Scientist: A tryptophan sits on a helix of our target, the putative regulatory protein MalR from Bacillota. The target sequence is: METKTDMKYNCPIQYTLDLIGGKWKLVILWHLASEGIMRYSELRRSLKGITHKMLSQQLKELESDGFIHREEYPQVPPKVEYSLTDFGKSILPVLKGMSEWGTLNMNK

The starting nanobody is: EVQLVESGGGLVQPGRSLTLSCAASGFTVSNEWMGWYRQAPGKQRELVAAILDGFTFYADSVKGRFTISRDNAKNSIYLQMNSLRPEDTALYYCAATIDRPRKRYWGQGTQVTVSS

Predicted starting complex, target first:
Amino acid sequence: METKTDMKYNCPIQYTLDLIGGKWKLVILWHLASEGIMRYSELRRSLKGITHKMLSQQLKELESDGFIHREEYPQVPPKVEYSLTDFGKSILPVLKGMSEWGTLNMNK
Amino acid sequence: EVQLVESGGGLVQPGRSLTLSCAASGFTVSNEWMGWYRQAPGKQRELVAAILDGFTFYADSVKGRFTISRDNAKNSIYLQMNSLRPEDTALYYCAATIDRPRKRYWGQGTQVTVSS
């Protein structure tokens, strides 16, 4: 029946990486936390080097995993906005820790 | 009705301090994203500082000089601005993003002018 076990994580870090690992997901979450709400085009501009295909896929995964809320407004051109859910906000201590470490080390 | 009312702006000399206030009505600030933006003449509006669930965020240009805070009893946020520089001269806006409805709200702005 089950193809994998929910309780097979030997390391809590591996669980976390399965949800938010990769180059872009945490940076997306950081921008949404700091800006409160962002349009797709604003995210695209903030994430230098990301393709449309990659950003779209990352946002779909984050939404599916419950981290972000997507709101679409029927207008021309369409307006789509993203923001953190309550579950998404729960990652803030992790993001803050990463930001602090990055700040201390990125000038070396 | 959601309203954000900024106060505390003014003319100050470089190196001095100023405290901006933003009083909110129509919602409770305690768990909402709140922030300060600024817009200098001829420039784009930029994020200065934000607070969400007790976590604070700062633009690199103001880190170590500015502090955002929240007072739930007064339903307000503040921006303590220390070591002010001429390049901090701008119209400062309070902003909120509220879940119901999920929408960004802006105050009218308060002017800060840093000049000799």
């Amino acid at each position: 029946m089950e193809t994998k076990t929910d309780m097979k994580y030997n390391c809590p870090i591996q669980y976390t990486l399965d949800l938010i690992g990769g180059k872009w997901k945490l940076v997306i979450l950081w921008h949404l936390a700091s800006e409160g709400i962002m349009r797709y085009s604003e995210l695209r501009r903030s994430l230098k080097g990301i393709t449309h295909k990659m950003l779209s896929q990352q946002l779909k995964e984050l939404e599916s995993d419950g981290f972000i809320h997507r709101e679409e407004y029927p207008q021309v051109p369409p307006k789509v906005e993203y923001s953190l859910t309550d579950f998404g906000k729960s990652i803030l201590p992790v993001l803050k820790g990463m930001s602090e470490w990055g700040t201390l080390n990125m000038n070396k | 009705e959601v309203q954000l009312v900024e106060s505390g702006g003014g003319l100050v000399q470089p190196g001095r301090s100023l405290t901006l206030s933003c009083a909110a009505s129509g919602f409770t600030v305690s768990n909402e994203w709140m922030g300060w933006y600024r817009q200098a003449p001829g420039k784009q509006r930029e994020l200065v500082a934000a607070i969400l669930d007790g976590f604070t965020f700062y633009a690199d240009s103001v880190k170590g000089r500015f502090t955002i805070s929240r007072d739930n009893a007064k339903n307000s946020i503040y921006l303590q601005m220390n070591s002010l520089r001429p390049e901090d001269t701008a119209l400062y806006y309070c902003a909120a993003t509220i879940d119901r409805p999920r929408k960004r709200y802006w105050g009218q702005g308060t002017q800060v002018t840093v000049s000799s």

Colleague: Its CDR2 covers that tryptophan. All structures and outcomes here are computed, not measured. Numbering is sequential along each chain, not by an antibody scheme.

Scientist: In the binder's CDR2, Leu52 touches target Ala33, Lys89 and Leu92, and Phe55 touches target Leu92, Pro93 and Lys96. Is p.Leu52Phe+p.Phe55Trp enhancing, neutral or detrimental?

Colleague: Strongly detrimental in the prediction, with no reliable binding pose. The larger side chains may crowd the interface, though neither can be singled out.

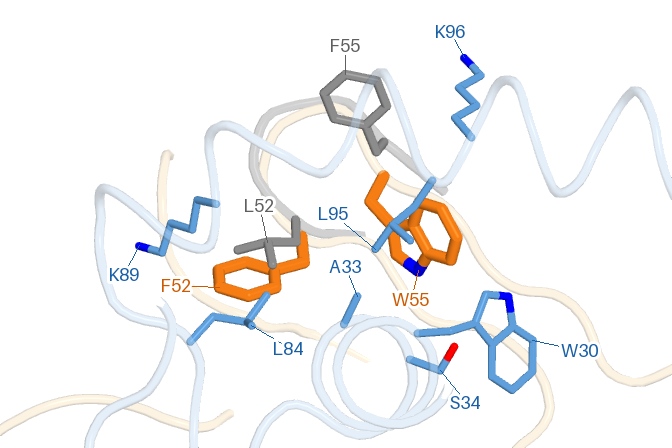
The p.Leu52Phe+p.Phe55Trp sites near target Trp30, Ala33, Lys89 and Lys96, with old side chains gray, new ones orange and target residues blue. The close-ups each come from a single predicted structure, whose polar contacts are dashed; some don't hold up in repeat predictions, and the text doesn't count them.

Scientist: Trp33 in CDR1 hydrogen-bonds to the backbone of target Ala33 and Ser34 and lies against Ser34, Glu35 and Gly36. How does p.Trp33Arg+p.Phe55Met change predicted affinity?

Colleague: It falls sharply, and the binder's placement becomes uncertain. Two flexible chains probably cannot replace the broad contact of two aromatics.

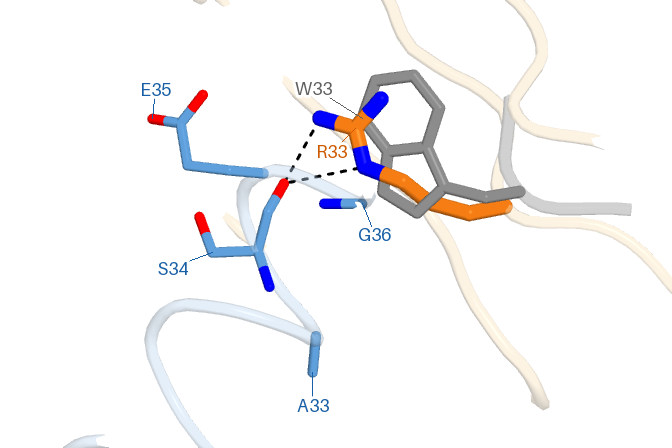
The p.Trp33Arg site with target Ala33 through Gly36.

Scientist: Thr97 in CDR3 only grazes target Gly36 and Ile37. How would you categorise p.Phe55Tyr+p.Thr97Val?

Colleague: Affinity-enhancing, as modelled, so it becomes the parent for further substitutions. Tyr55 keeps the old ring's partners, Val97 settles against Gly36 and Ile37, and binder Arg104 gains a hydrogen bond to Ile37's backbone. Valine plausibly suits this nonpolar loop patch, but either substitution could be responsible.

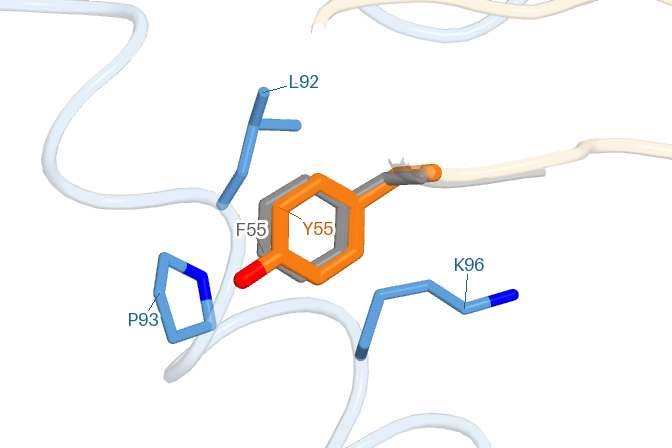
The p.Phe55Tyr site with target Leu92, Pro93 and Lys96.

Scientist: Phe57 in CDR2 rests on target Trp30, Ala33 and Ser34. True or false: p.Phe57Val boosts affinity.

Colleague: False; predicted affinity drops steeply. Valine retains only Ser34, and seems too short to reach the tryptophan.

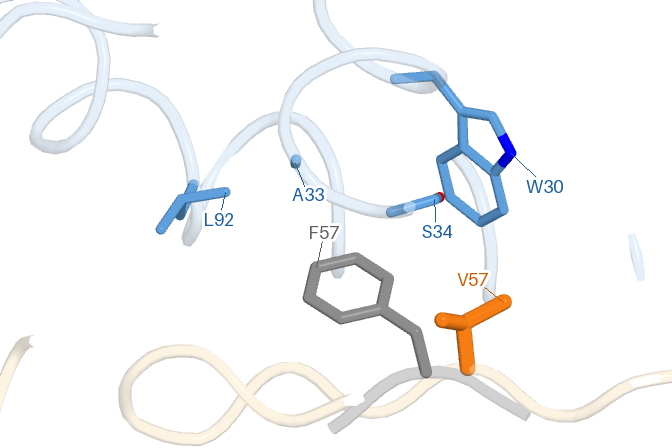
The p.Phe57Val site with target Trp30, Ala33 and Ser34.

Scientist: Asp53 in CDR2 hardly reaches target Lys89 and Leu92. With p.Asp53Leu, is binding predicted to drop?

Colleague: No, it is predicted to rise, and this variant becomes the parent. Leu53 presses against both residues, probably because it matches the target's leucine and the hydrocarbon stem of its lysine.

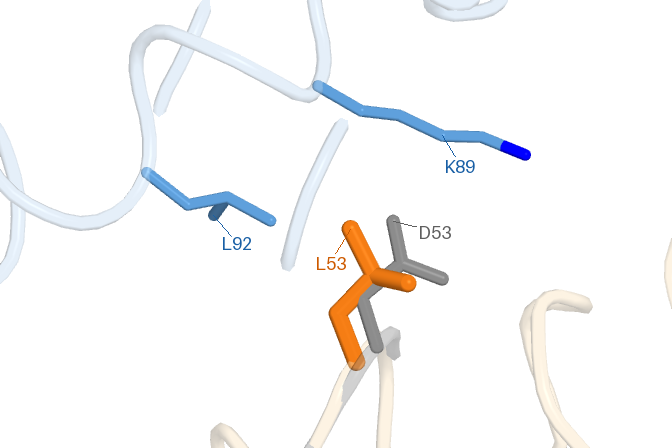
The p.Asp53Leu site with target Lys89 and Leu92.

Scientist: Arg104 in CDR3 hydrogen-bonds to the backbone of target Glu35 and Ile37, and leans on Ile37. Classify p.Arg104Tyr.

Colleague: Severely detrimental, by prediction, with no dependable pose. Tyrosine presumably cannot reproduce arginine's multiple hydrogen bonds to backbone carbonyls.

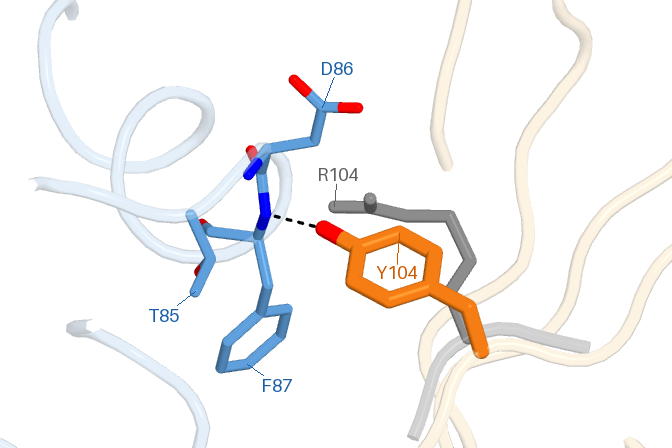
The p.Arg104Tyr site with target Thr85, Asp86 and Phe87, the old binder laid onto the new pose.

Scientist: Binder Leu52 still touches target Ala33, Lys89 and Leu92, while Asp99 in CDR3 has no consistent partner. Describe the effect of p.Leu52Trp+p.Asp99Ser.

Colleague: Predicted affinity falls. Trp52 trades target Leu92 for Leu84, Ser99 brushes target Lys89, and binder Asn31 loses its backbone hydrogen bond to that lysine. The bulky ring may shift the fit.

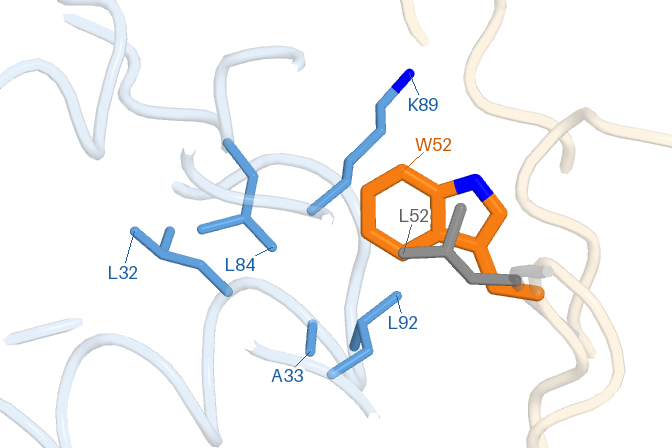
The p.Leu52Trp site with target Ala33, Leu84, Lys89 and Leu92.

Scientist: And how would you categorise p.Leu52Trp alone?

Colleague: Strongly affinity-reducing in the model, with the same trade and the same lost bond. Tryptophan therefore appears to be the problem, and Ser99 may have softened the loss.

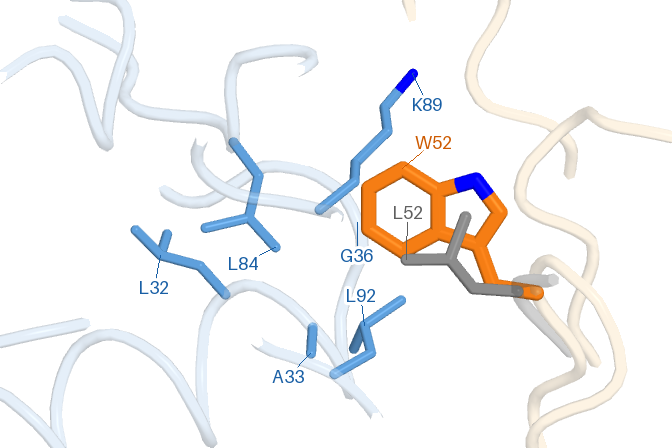
The lone p.Leu52Trp substitution with target Ala33, Gly36, Leu84, Lys89 and Leu92.

Scientist: Return to binder Trp33, lying along target Ala33 through Gly36. True or false: p.Trp33Tyr raises affinity.

Colleague: False; computed affinity goes down. Tyrosine packs against the same residues, but its hydrogen bonds move to the backbone of target Ser34 and Glu35, and binder Asn31 again loses its bond. Framework Tyr37 gains bonds to target Glu35, apparently too little compensation.

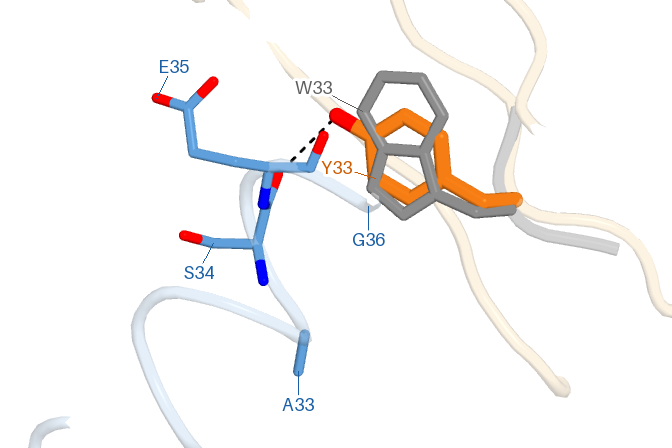
The p.Trp33Tyr site with target Ala33 through Gly36.

Scientist: Binder Val97 sits against target Gly36 and Ile37. Assuming p.Val97Ile, is binding expected to drop?

Colleague: Yes, it is predicted to drop. Isoleucine keeps both partners, but binder Trp33 and Arg104 lose packing against target Ser34 and Ile37, respectively. The extra carbon may nudge those neighbours away.

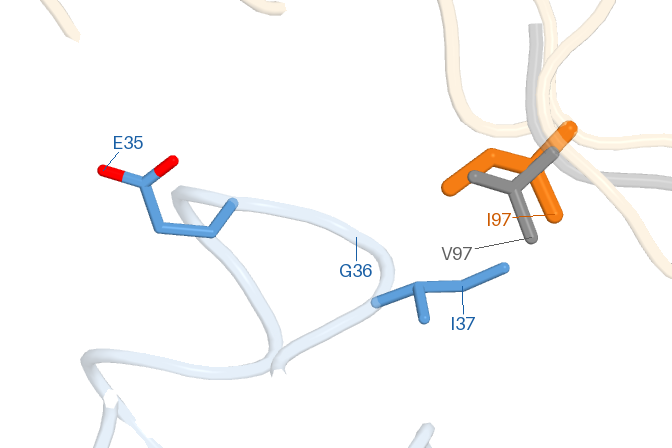
The p.Val97Ile site with target Glu35, Gly36 and Ile37.

Scientist: Ala50 in CDR2 just skims target Ser34. Is p.Ala50His enhancing, neutral or detrimental?

Colleague: Predicted to be highly detrimental, leaving no convincing pose. There is probably no room for a ring.

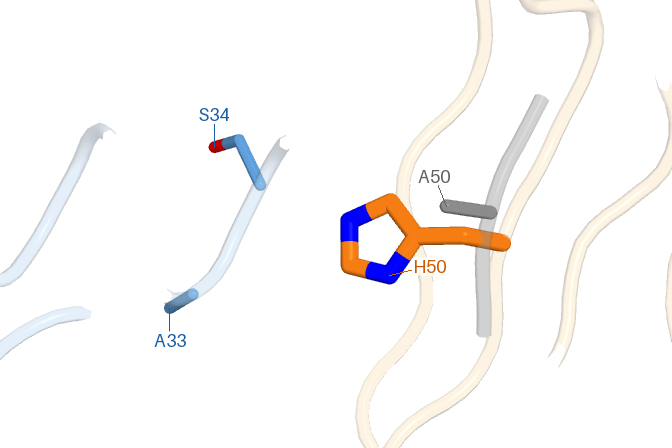
The p.Ala50His site with target Ala33 and Ser34.

Scientist: In CDR3, Lys103 lightly touches target Ile37, which Val97 covers along with Gly36. What does p.Val97Ser+p.Lys103Tyr do?

Colleague: Predicted affinity plunges, and no trustworthy pose emerges. Losing valine's nonpolar contact could explain it, but the tyrosine may also contribute.

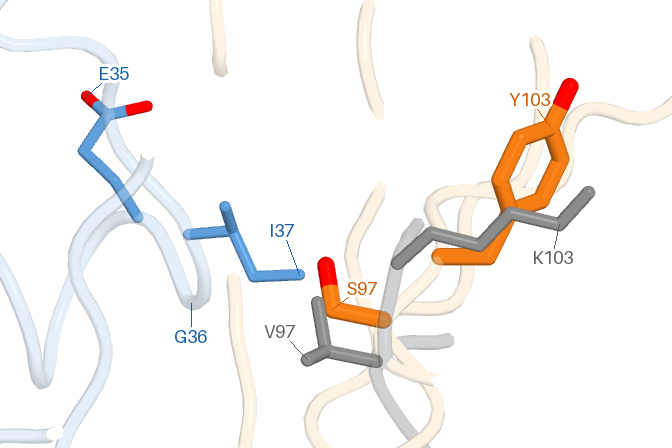
The p.Val97Ser+p.Lys103Tyr sites with target Glu35, Gly36 and Ile37.

Scientist: In CDR2, Gly54 has no lasting contact, and Tyr55 meets target Leu92, Pro93 and Lys96. Categorise p.Gly54Glu+p.Tyr55Leu.

Colleague: Affinity-enhancing by prediction, making it the new parent. Leu55 exchanges target Pro93 for Trp30, and Glu54 grazes Lys96, perhaps with some charge attraction. Binder Glu32 gains a salt bridge to target Lys89, and binder Arg102 a hydrogen bond to target Leu84's backbone, though binder Leu53 leaves Leu92. The substitutions' shares cannot be separated.

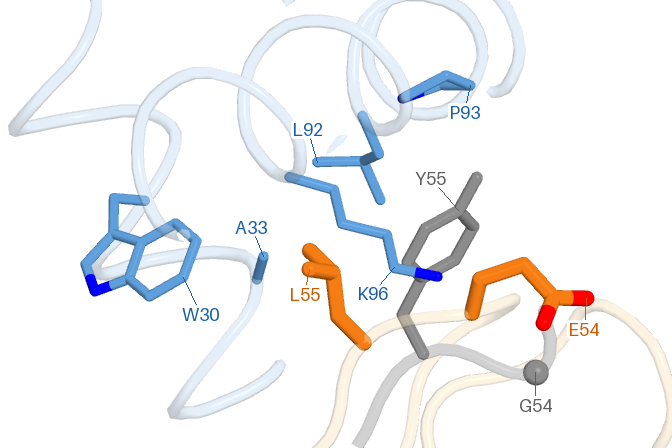
The p.Gly54Glu+p.Tyr55Leu sites with target Trp30, Leu92, Pro93 and Lys96.

Scientist: Binder Glu54 makes only that glancing contact with target Lys96. True or false: p.Glu54Tyr boosts affinity.

Colleague: False; modelled affinity falls a long way, although tyrosine lies against target Pro93 and Lys96. A negative charge near the lysine may matter more than added packing.

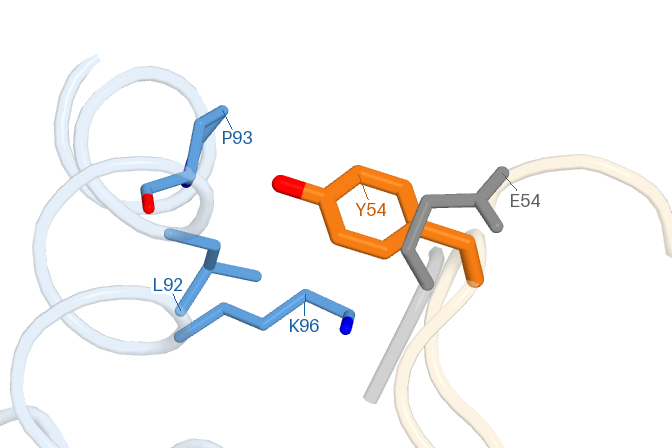
The p.Glu54Tyr site with target Leu92, Pro93 and Lys96.

Scientist: Glu32 in CDR1 pairs with target Lys89, which binder Leu52 also touches. Would p.Glu32Trp+p.Leu52Lys lower binding?

Colleague: Yes, a large drop is predicted, with no credible placement. Removing the salt bridge while putting a positive charge beside Lys89 is a likely cause.

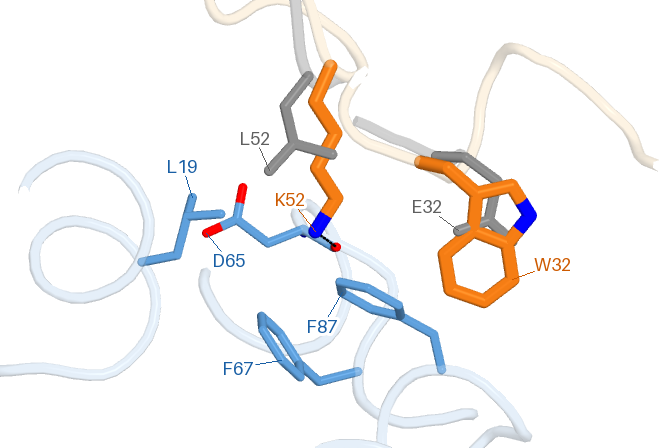
The p.Glu32Trp+p.Leu52Lys sites with target Leu19, Asp65, Phe67 and Phe87, the old binder laid onto the new pose.

Scientist: Binder Leu55 contacts target Trp30, Leu92 and Lys96. Classify p.Leu55Phe.

Colleague: About neutral in the prediction, so the parent stays. Phenylalanine adds target Ala33, Ser34 and Leu95 but leaves Lys96, while binder Leu52 and Phe57 lose target Ala33. Gains and losses seem to cancel.

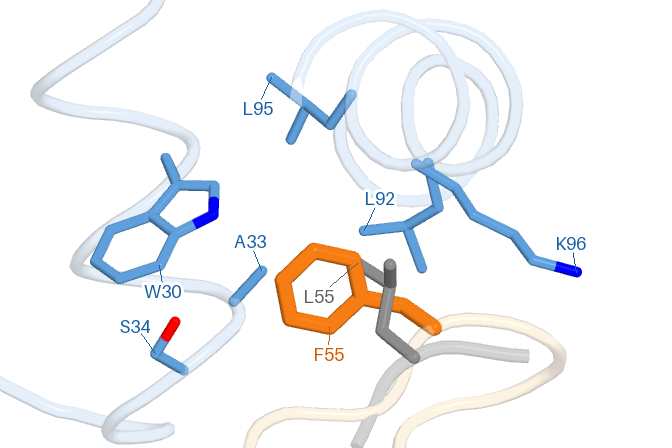
The p.Leu55Phe site with target Trp30, Ala33, Ser34, Leu92, Leu95 and Lys96.

Scientist: Which design is best overall?

Colleague: The one carrying p.Asp53Leu+p.Gly54Glu+p.Phe55Leu+p.Thr97Val relative to the start. It is predicted to bind far better, with a confidently modelled interface. Its sequence is: EVQLVESGGGLVQPGRSLTLSCAASGFTVSNEWMGWYRQAPGKQRELVAAILLELTFYADSVKGRFTISRDNAKNSIYLQMNSLRPEDTALYYCAAVIDRPRKRYWGQGTQVTVSS

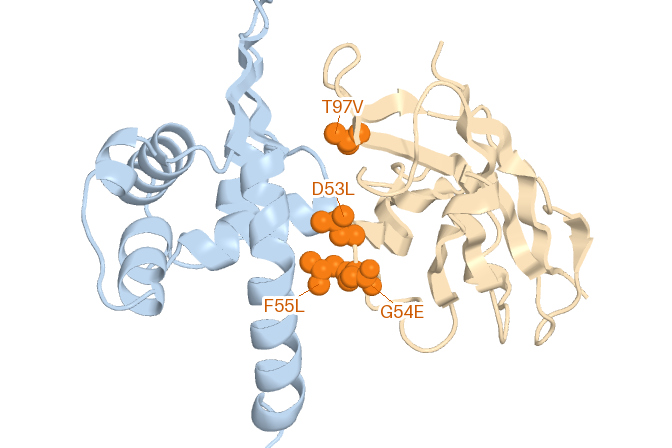
The whole final complex, with the target pale blue, the binder pale orange and side chains that differ from the start as orange spheres.

Scientist: So what does this target want from a binder?

Colleague: Against the target's helices, the predictions favor nonpolar CDR2 side chains: leucines at 52 and 53, leucine or phenylalanine at 55, and Phe57 reaching target Trp30. Along target Ala33 through Ile37, they favor binder Trp33 and Arg104 bonding to the backbone, with a compact Val97 alongside. Binder Glu32 and Glu54 offer negative charge to target Lys89 and Lys96. Binder Arg102, never varied, engages target His69, Tyr73, Ser83 and Leu84.

They disfavor rings at binder positions 50, 52, 54 and 104, shrinking Trp33 or Phe57, and enlarging Val97. Added contact seems to help little when it costs a well-placed charge or displaces a neighbour.